Designing a minibinder for a Latilactobacillus curvatus transposase

The target is a transposase from Latilactobacillus curvatus, possibly a single domain of it, with this sequence: MTKYSKTSKIKVVQDYLTSPLGYKLIARKYGIKSNSLVVSWVQRYKAFGPKGLDVLSPEKTFDGSFKMNVLKWMKTNKASYPRTALHFNISNVGTIWQWQHIWETEGADALYRSK

The site spans several helices and their adjoining loops, and mixes small polar residues with aliphatic, aromatic and charged ones.

The starting design is a helical minibinder of 80 residues: SPADEVKELLDNASKYTKEELLEEIEATGYVDDVVDKMKSEETLAAFMESLFEEWGKKDPSLVMVAGEIYNVMFTLFKDQ

Folding the sequences together gives this model.
Amino acid sequence: MTKYSKTSKIKVVQDYLTSPLGYKLIARKYGIKSNSLVVSWVQRYKAFGPKGLDVLSPEKTFDGSFKMNVLKWMKTNKASYPRTALHFNISNVGTIWQWQHIWETEGADALYRSK
Amino acid sequence: SPADEVKELLDNASKYTKEELLEEIEATGYVDDVVDKMKSEETLAAFMESLFEEWGKKDPSLVMVAGEIYNVMFTLFKDQ
């Protein structure tokens, strides 16, 4: 299936960022099938600039000590994944799930060395 | 259905980069449909955790795609 071009994604995102239109109206304006596409493009653009709209966009990496601090804080505070992500400004909640999965299955040293 | 389309995409996930897979899933309308059914942030969070469990069992790397979907769902939910 033909995908949206990088140029067209940038145009859509910049219109969203510079106008009063919400996601739904922006999607309708450009004939975009779903609102979630526009949301996703805006979020990646805010995080990484134009490169976030590439097929192979950048990913964040984290210090091993930071990852361990996050999981210890979550356990101590009995916090949910979303609450923990908000506290540490972690953009993808799935990151915390993966860290806990690595810690539980492979141990703290594996977590420290992981991405 | 969007759900059926997503199931097919996940069954063929190796054919896509993470970014491609996310875009294909979003293009189905699946994320929009899920958000339309959610009545509270609590139900959205519960759905997200079930998605992590289901997709994580299949392939732990898919949880990163699910996490991006959660961010999009949350944003759409708050925008309603």

All structures and binding effects described here are predicted by computation, and none has been measured in a laboratory. Each variant makes one change to the binder and is compared with the baseline, meaning the best design so far. A change carries forward only when its variant becomes the new baseline.

V31->S, in binder helix 3, is expected to hurt badly. Valine rests against target S36, whereas with serine the model finds no reliable placement for the binder, so there are no new contacts to interpret. The nonpolar bulk of valine may support the interface, the binder's own fold, or both.

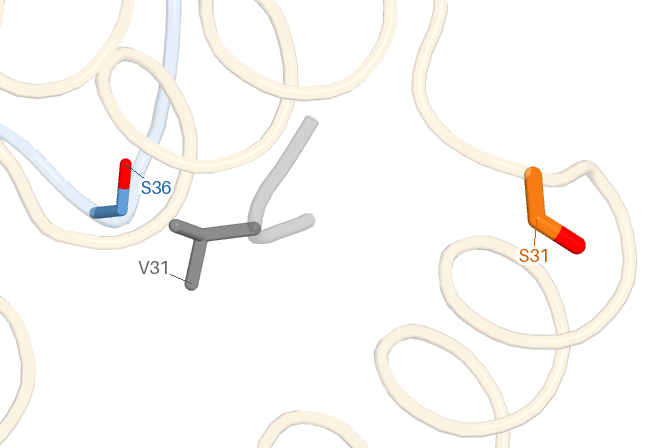
V31->S near target S36, with the variant laid onto the earlier pose, the old side chain in gray, the new one in orange and the target in blue. The close-ups each come from a single predicted structure, whose polar contacts are dashed; the discussion ignores those that don't recur across predictions.

G67->L, in helix 5, makes the design far less likely to bind, by the model. Glycine only grazes target N92 and G94, and the leucine variant cannot be placed with confidence. The helix probably approaches the target too closely here to leave room for a branched side chain.

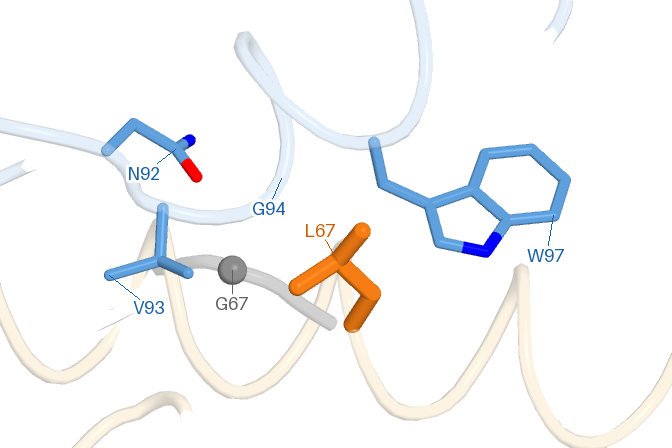
G67->L, laid onto the earlier pose, with target N92, V93, G94 and W97.

G56->Y, in helix 4, is far superior by the score. Where glycine scarcely reaches target W97, tyrosine lies against both W97 and H101 and hydrogen-bonds to the histidine. Its ring plausibly covers aromatic surface that was going unused. Among other shifts, binder E49 gains a hydrogen bond to target W97, and binder F74 meets target P82. This variant becomes the baseline.

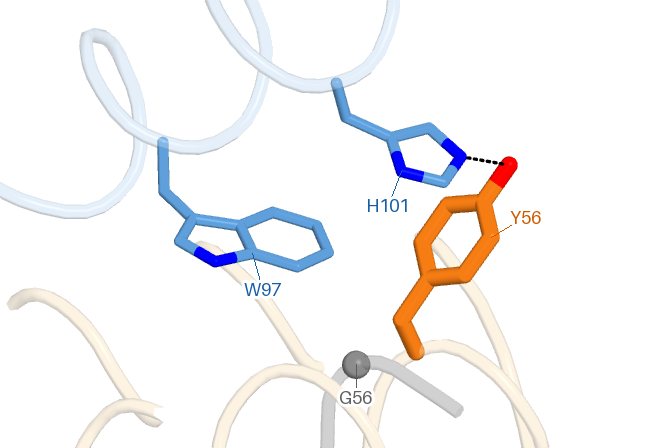
G56->Y beside target W97 and H101.

L22->Q, in helix 2, is inferior by the score. Leucine's nonpolar contact with target L56 gives way to a hydrogen bond with target R44, and binder E68 also loses touch with that target leucine. The new bond may not repay the cost of drawing a polar amide out of water.

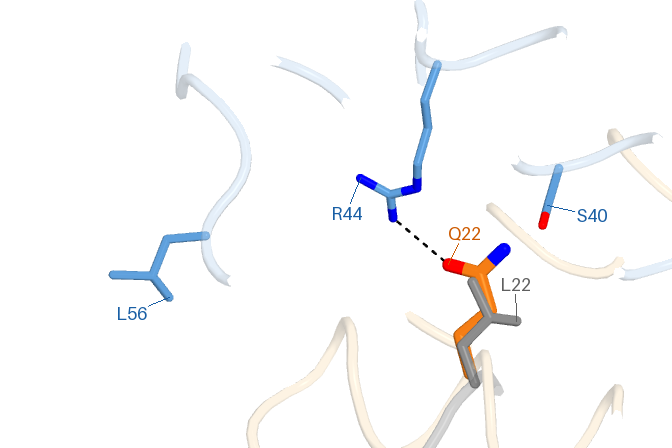
L22->Q among target S40, R44 and L56.

With D32->H, in helix 3, the model finds binding less likely. Aspartate hydrogen-bonds to target S34, while histidine merely brushes target N35 and S36. The salt bridge from binder E23 to target K9 also disappears. A compact hydrogen-bond acceptor seems to suit the start of this target helix better than a ring does.

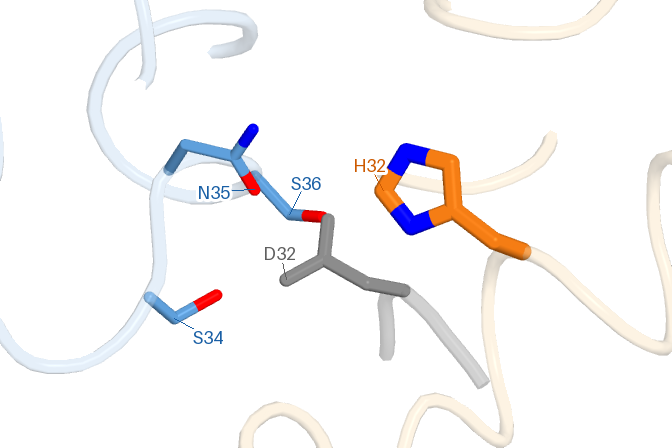
D32->H with target S34, N35 and S36.

V72->N, in helix 5, leaves the score about level. The similarly sized asparagine keeps valine's contacts with target V39 and S40 but not with S36. Hydrogen bonds elsewhere are both gained and lost, which may even out. The baseline keeps valine.

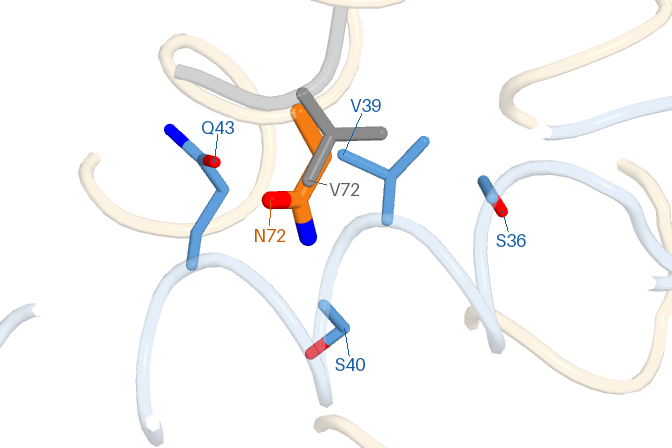
V72->N alongside target S36, V39, S40 and Q43.

L22->T is expected neither to help nor to hurt. Threonine gives up the contact with target L56 and only skims target R44, but binder T17 now reaches that leucine. This compensation may be why threonine is tolerated where glutamine is not.

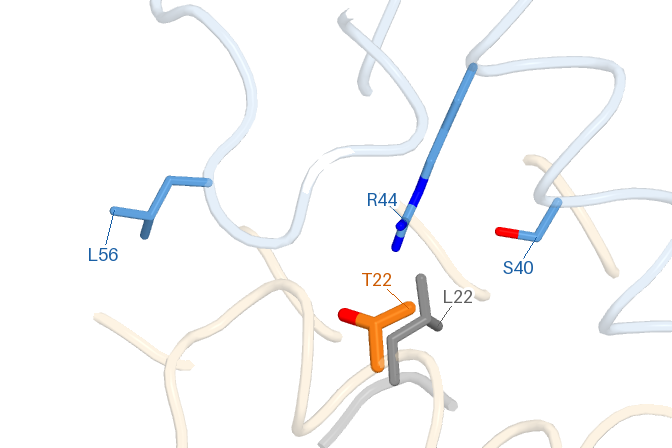
L22->T shown with target S40, R44 and L56.

K18->Y, in helix 2, lowers the modelled likelihood of binding. Tyrosine retains lysine's contact with target L56 and adds a hydrogen bond to target N92, so its own contacts do not explain the result. The cost may lie elsewhere, for instance in the lost hydrogen bond between binder E26 and target S40.

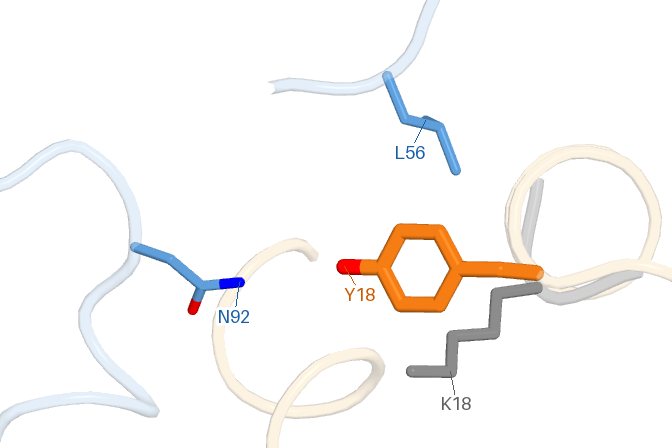
K18->Y near target L56 and N92.

E19->S, also in helix 2, scores about the same as the baseline. Glutamate forms a salt bridge with target K9 and touches target D54, while serine hydrogen-bonds to the backbone of target L56. The salt bridge therefore appears replaceable, as solvent-exposed ones often are.

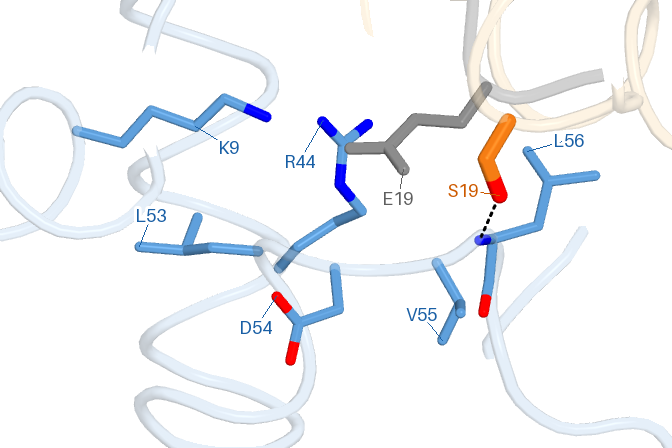
E19->S with nearby target residues, including K9, D54 and L56.

L76->A, in helix 5, is expected to hurt. Leucine sits against target S36 and V39, but alanine makes only a glancing contact with V39. Shortening the side chain probably uncovers this patch, and a new contact between binder T75 and target Q43 does not appear to compensate.

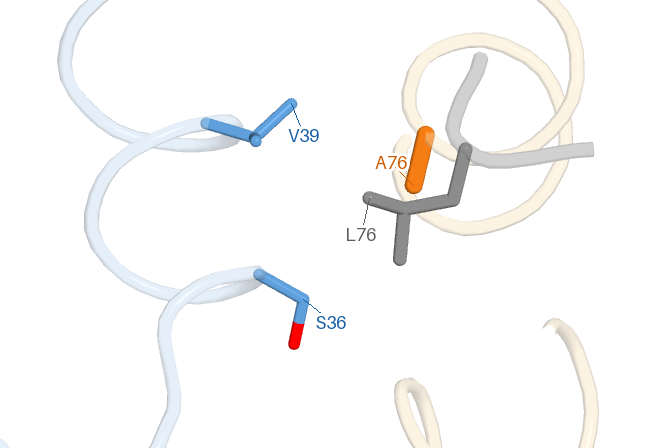
L76->A next to target S36 and V39.

E26->R, in helix 2, is far inferior by the score. Like glutamate, arginine hydrogen-bonds through its backbone to target S34, touches target L37 and hydrogen-bonds to target S40, so the contacts say little about so large a drop. One possibility is that a long, positive side chain is unwelcome on a face of the target already rich in lysine and arginine.

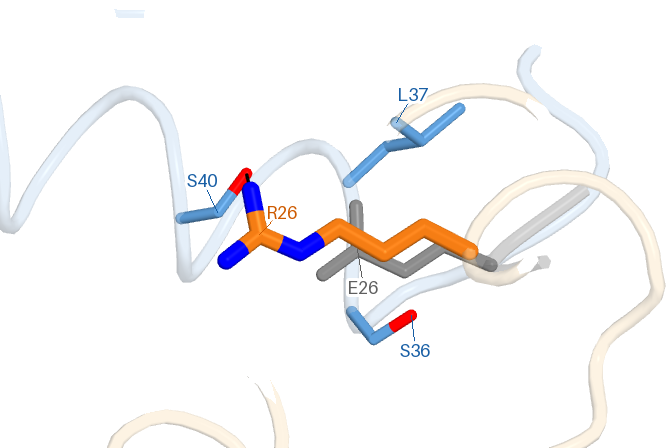
E26->R beside target S36, L37 and S40.

E24->Q, in helix 2, has little effect on the score. Neither residue holds a lasting contact with the target. The binder does shift, breaking the salt bridge between its E23 and target K9 and rearranging hydrogen bonds around target S34 and S36, with no evident net cost.

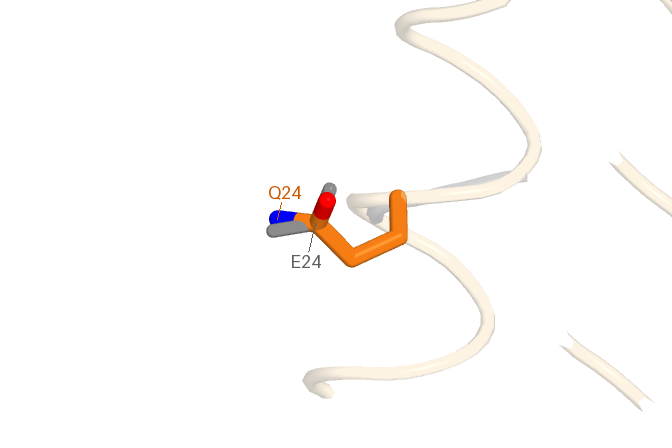
E24->Q, with the old binder laid onto the new pose and no target residue close enough to draw.

V31->H leaves the design much less likely to bind, by the model. Histidine finds no stable partner to replace valine's contact with target S36, and neighboring binder D32 loses its hydrogen bond to target S34. Taken with the serine variant, this suggests that the position needs a side chain that is both compact and nonpolar.

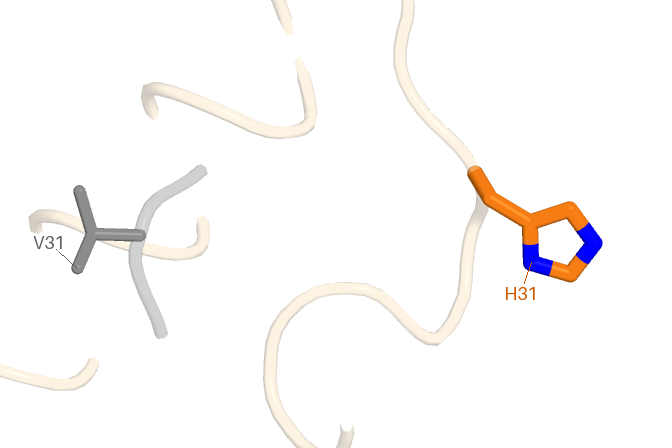
V31->H, with the old binder laid onto the new pose and no target residue within drawing range.

F74->Q, in helix 5, is expected to hurt a great deal. Glutamine still touches target P82, as phenylalanine does, but the binder moves and its helix 2 loses contacts with target K9, S34 and D54. Aromatic rings pair well with proline, and this one may help set the position of the whole binder.

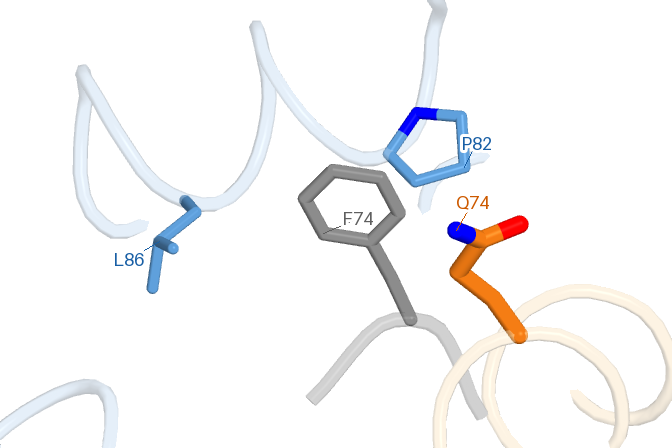
F74->Q with target P82 and L86.

E26->L is superior by the score. Leucine gives up glutamate's hydrogen bond to target S40, but it lies against target S36 as well as L37, and its backbone now bonds to both target S34 and S36. Binder D32 also moves its hydrogen bonding from target S34 to N35 and S36. A medium-sized aliphatic group seems to fit beside the target leucine better than either charged residue. This variant, which retains binder Y56, becomes the baseline.

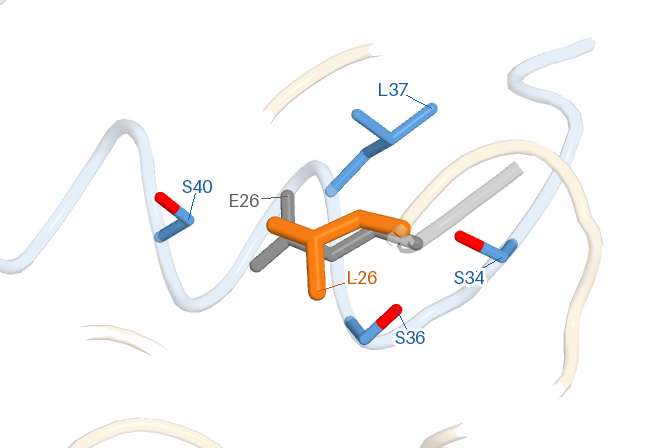
E26->L among target S34, S36, L37 and S40.

L26->F makes binding less likely, by the model. The ring reaches target S40 in addition to S36 and L37, but the backbone hydrogen bond to target S36 is lost, as is binder V31's contact with that serine. The extra bulk probably keeps this part of the binder from seating as closely.

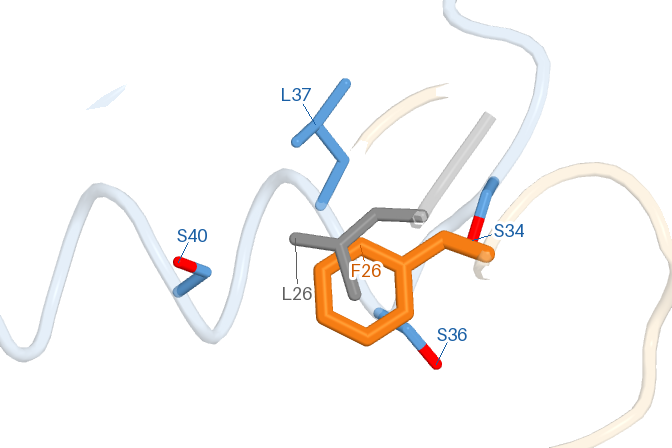
L26->F among target S34, S36, L37 and S40.

E24->K is roughly neutral by the score. Glutamate touches target M1 in this baseline, and lysine instead hydrogen-bonds to that residue's backbone. With glutamine also tolerated earlier, charge seems to matter little at this position.

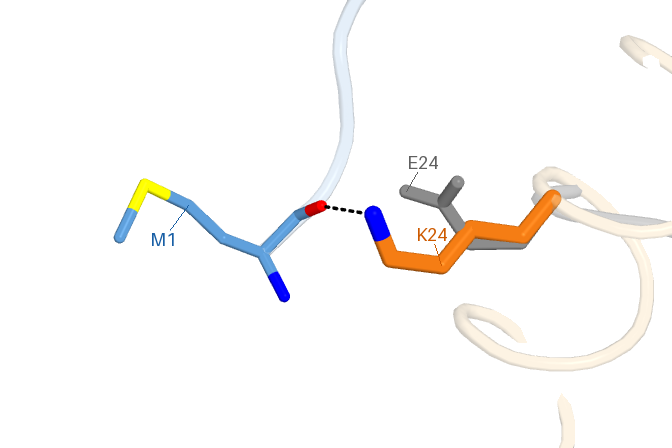
E24->K beside target M1.

Y70->F, in helix 5, is inferior by the score. Without its hydroxyl, the ring stays against target P82 and V93 but loses target Y81, and the salt bridge from binder E41 to target R83 goes too. The hydroxyl seems to extend the fit, although it makes no predicted hydrogen bond to the target.

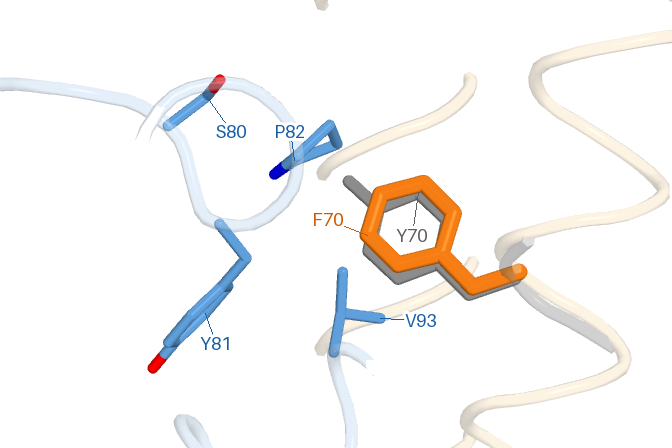
Y70->F with target S80, Y81, P82 and V93.

E49->N, in helix 4, leaves the design about as likely to bind, by the model. Glutamate's hydrogen bond to target W97 is replaced by a faint contact with target Y81. That bond appears dispensable, which suggests that the earlier gain from binder Y56 owes more to the tyrosine's own contacts.

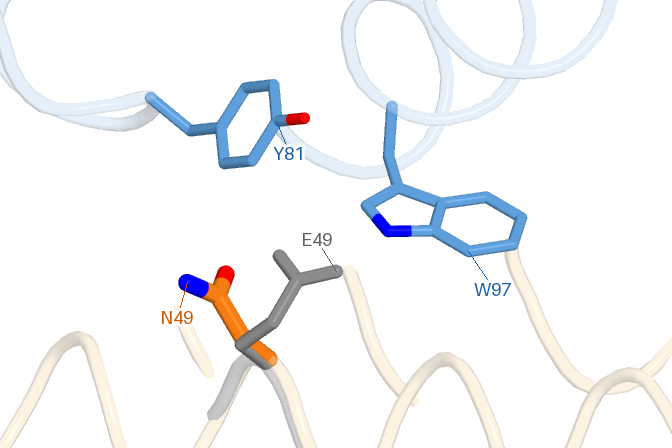
E49->N near target Y81 and W97.

The best design overall carries G56->Y and E26->L. It is far superior to the start by the score, and its interface is predicted with confidence. Its sequence is: SPADEVKELLDNASKYTKEELLEEILATGYVDDVVDKMKSEETLAAFMESLFEEWYKKDPSLVMVAGEIYNVMFTLFKDQ

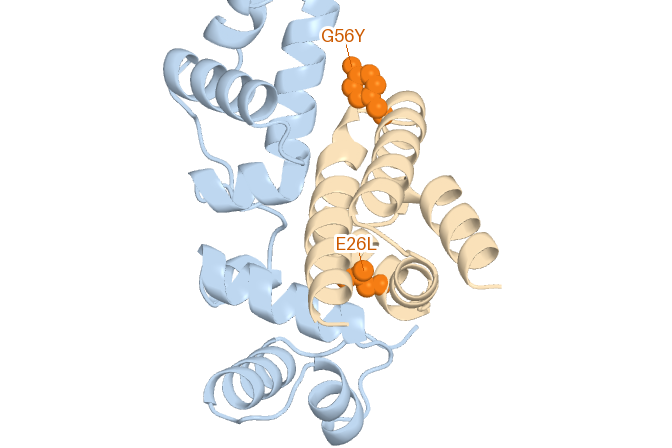
The whole final complex, with the target in pale blue, the binder in pale orange and the side chains from G56->Y and E26->L as orange spheres.

The predictions favor a binder that covers two main patches on this target. At the first, they favor aromatic side chains: tyrosine at binder position 56 against target W97 and H101, tyrosine at binder position 70 against target Y81, P82 and V93, and phenylalanine at binder position 74 against target P82. Binder position 67, close to target N92 and G94, appears best left as glycine, though only leucine is tested against it.

At the second patch, from target S34 to S40, they favor aliphatic side chains of moderate size, with leucine at binder positions 26 and 76 and valine at 31. Aspartate at binder position 32 adds hydrogen bonds to the start of the target helix. There is more freedom at binder positions 19, 24, 49 and 72, where the changes tried make little difference, and position 22 accepts threonine.

The predictions argue most strongly against serine or histidine at binder position 31, leucine at 67, arginine at 26 and glutamine at 74. They also disfavor phenylalanine at 26 or 70, histidine at 32 and alanine at 76. Glutamine at 22 and tyrosine at 18 each form a new hydrogen bond yet fare worse, so an added polar contact is best weighed against what it disturbs in the rest of the interface.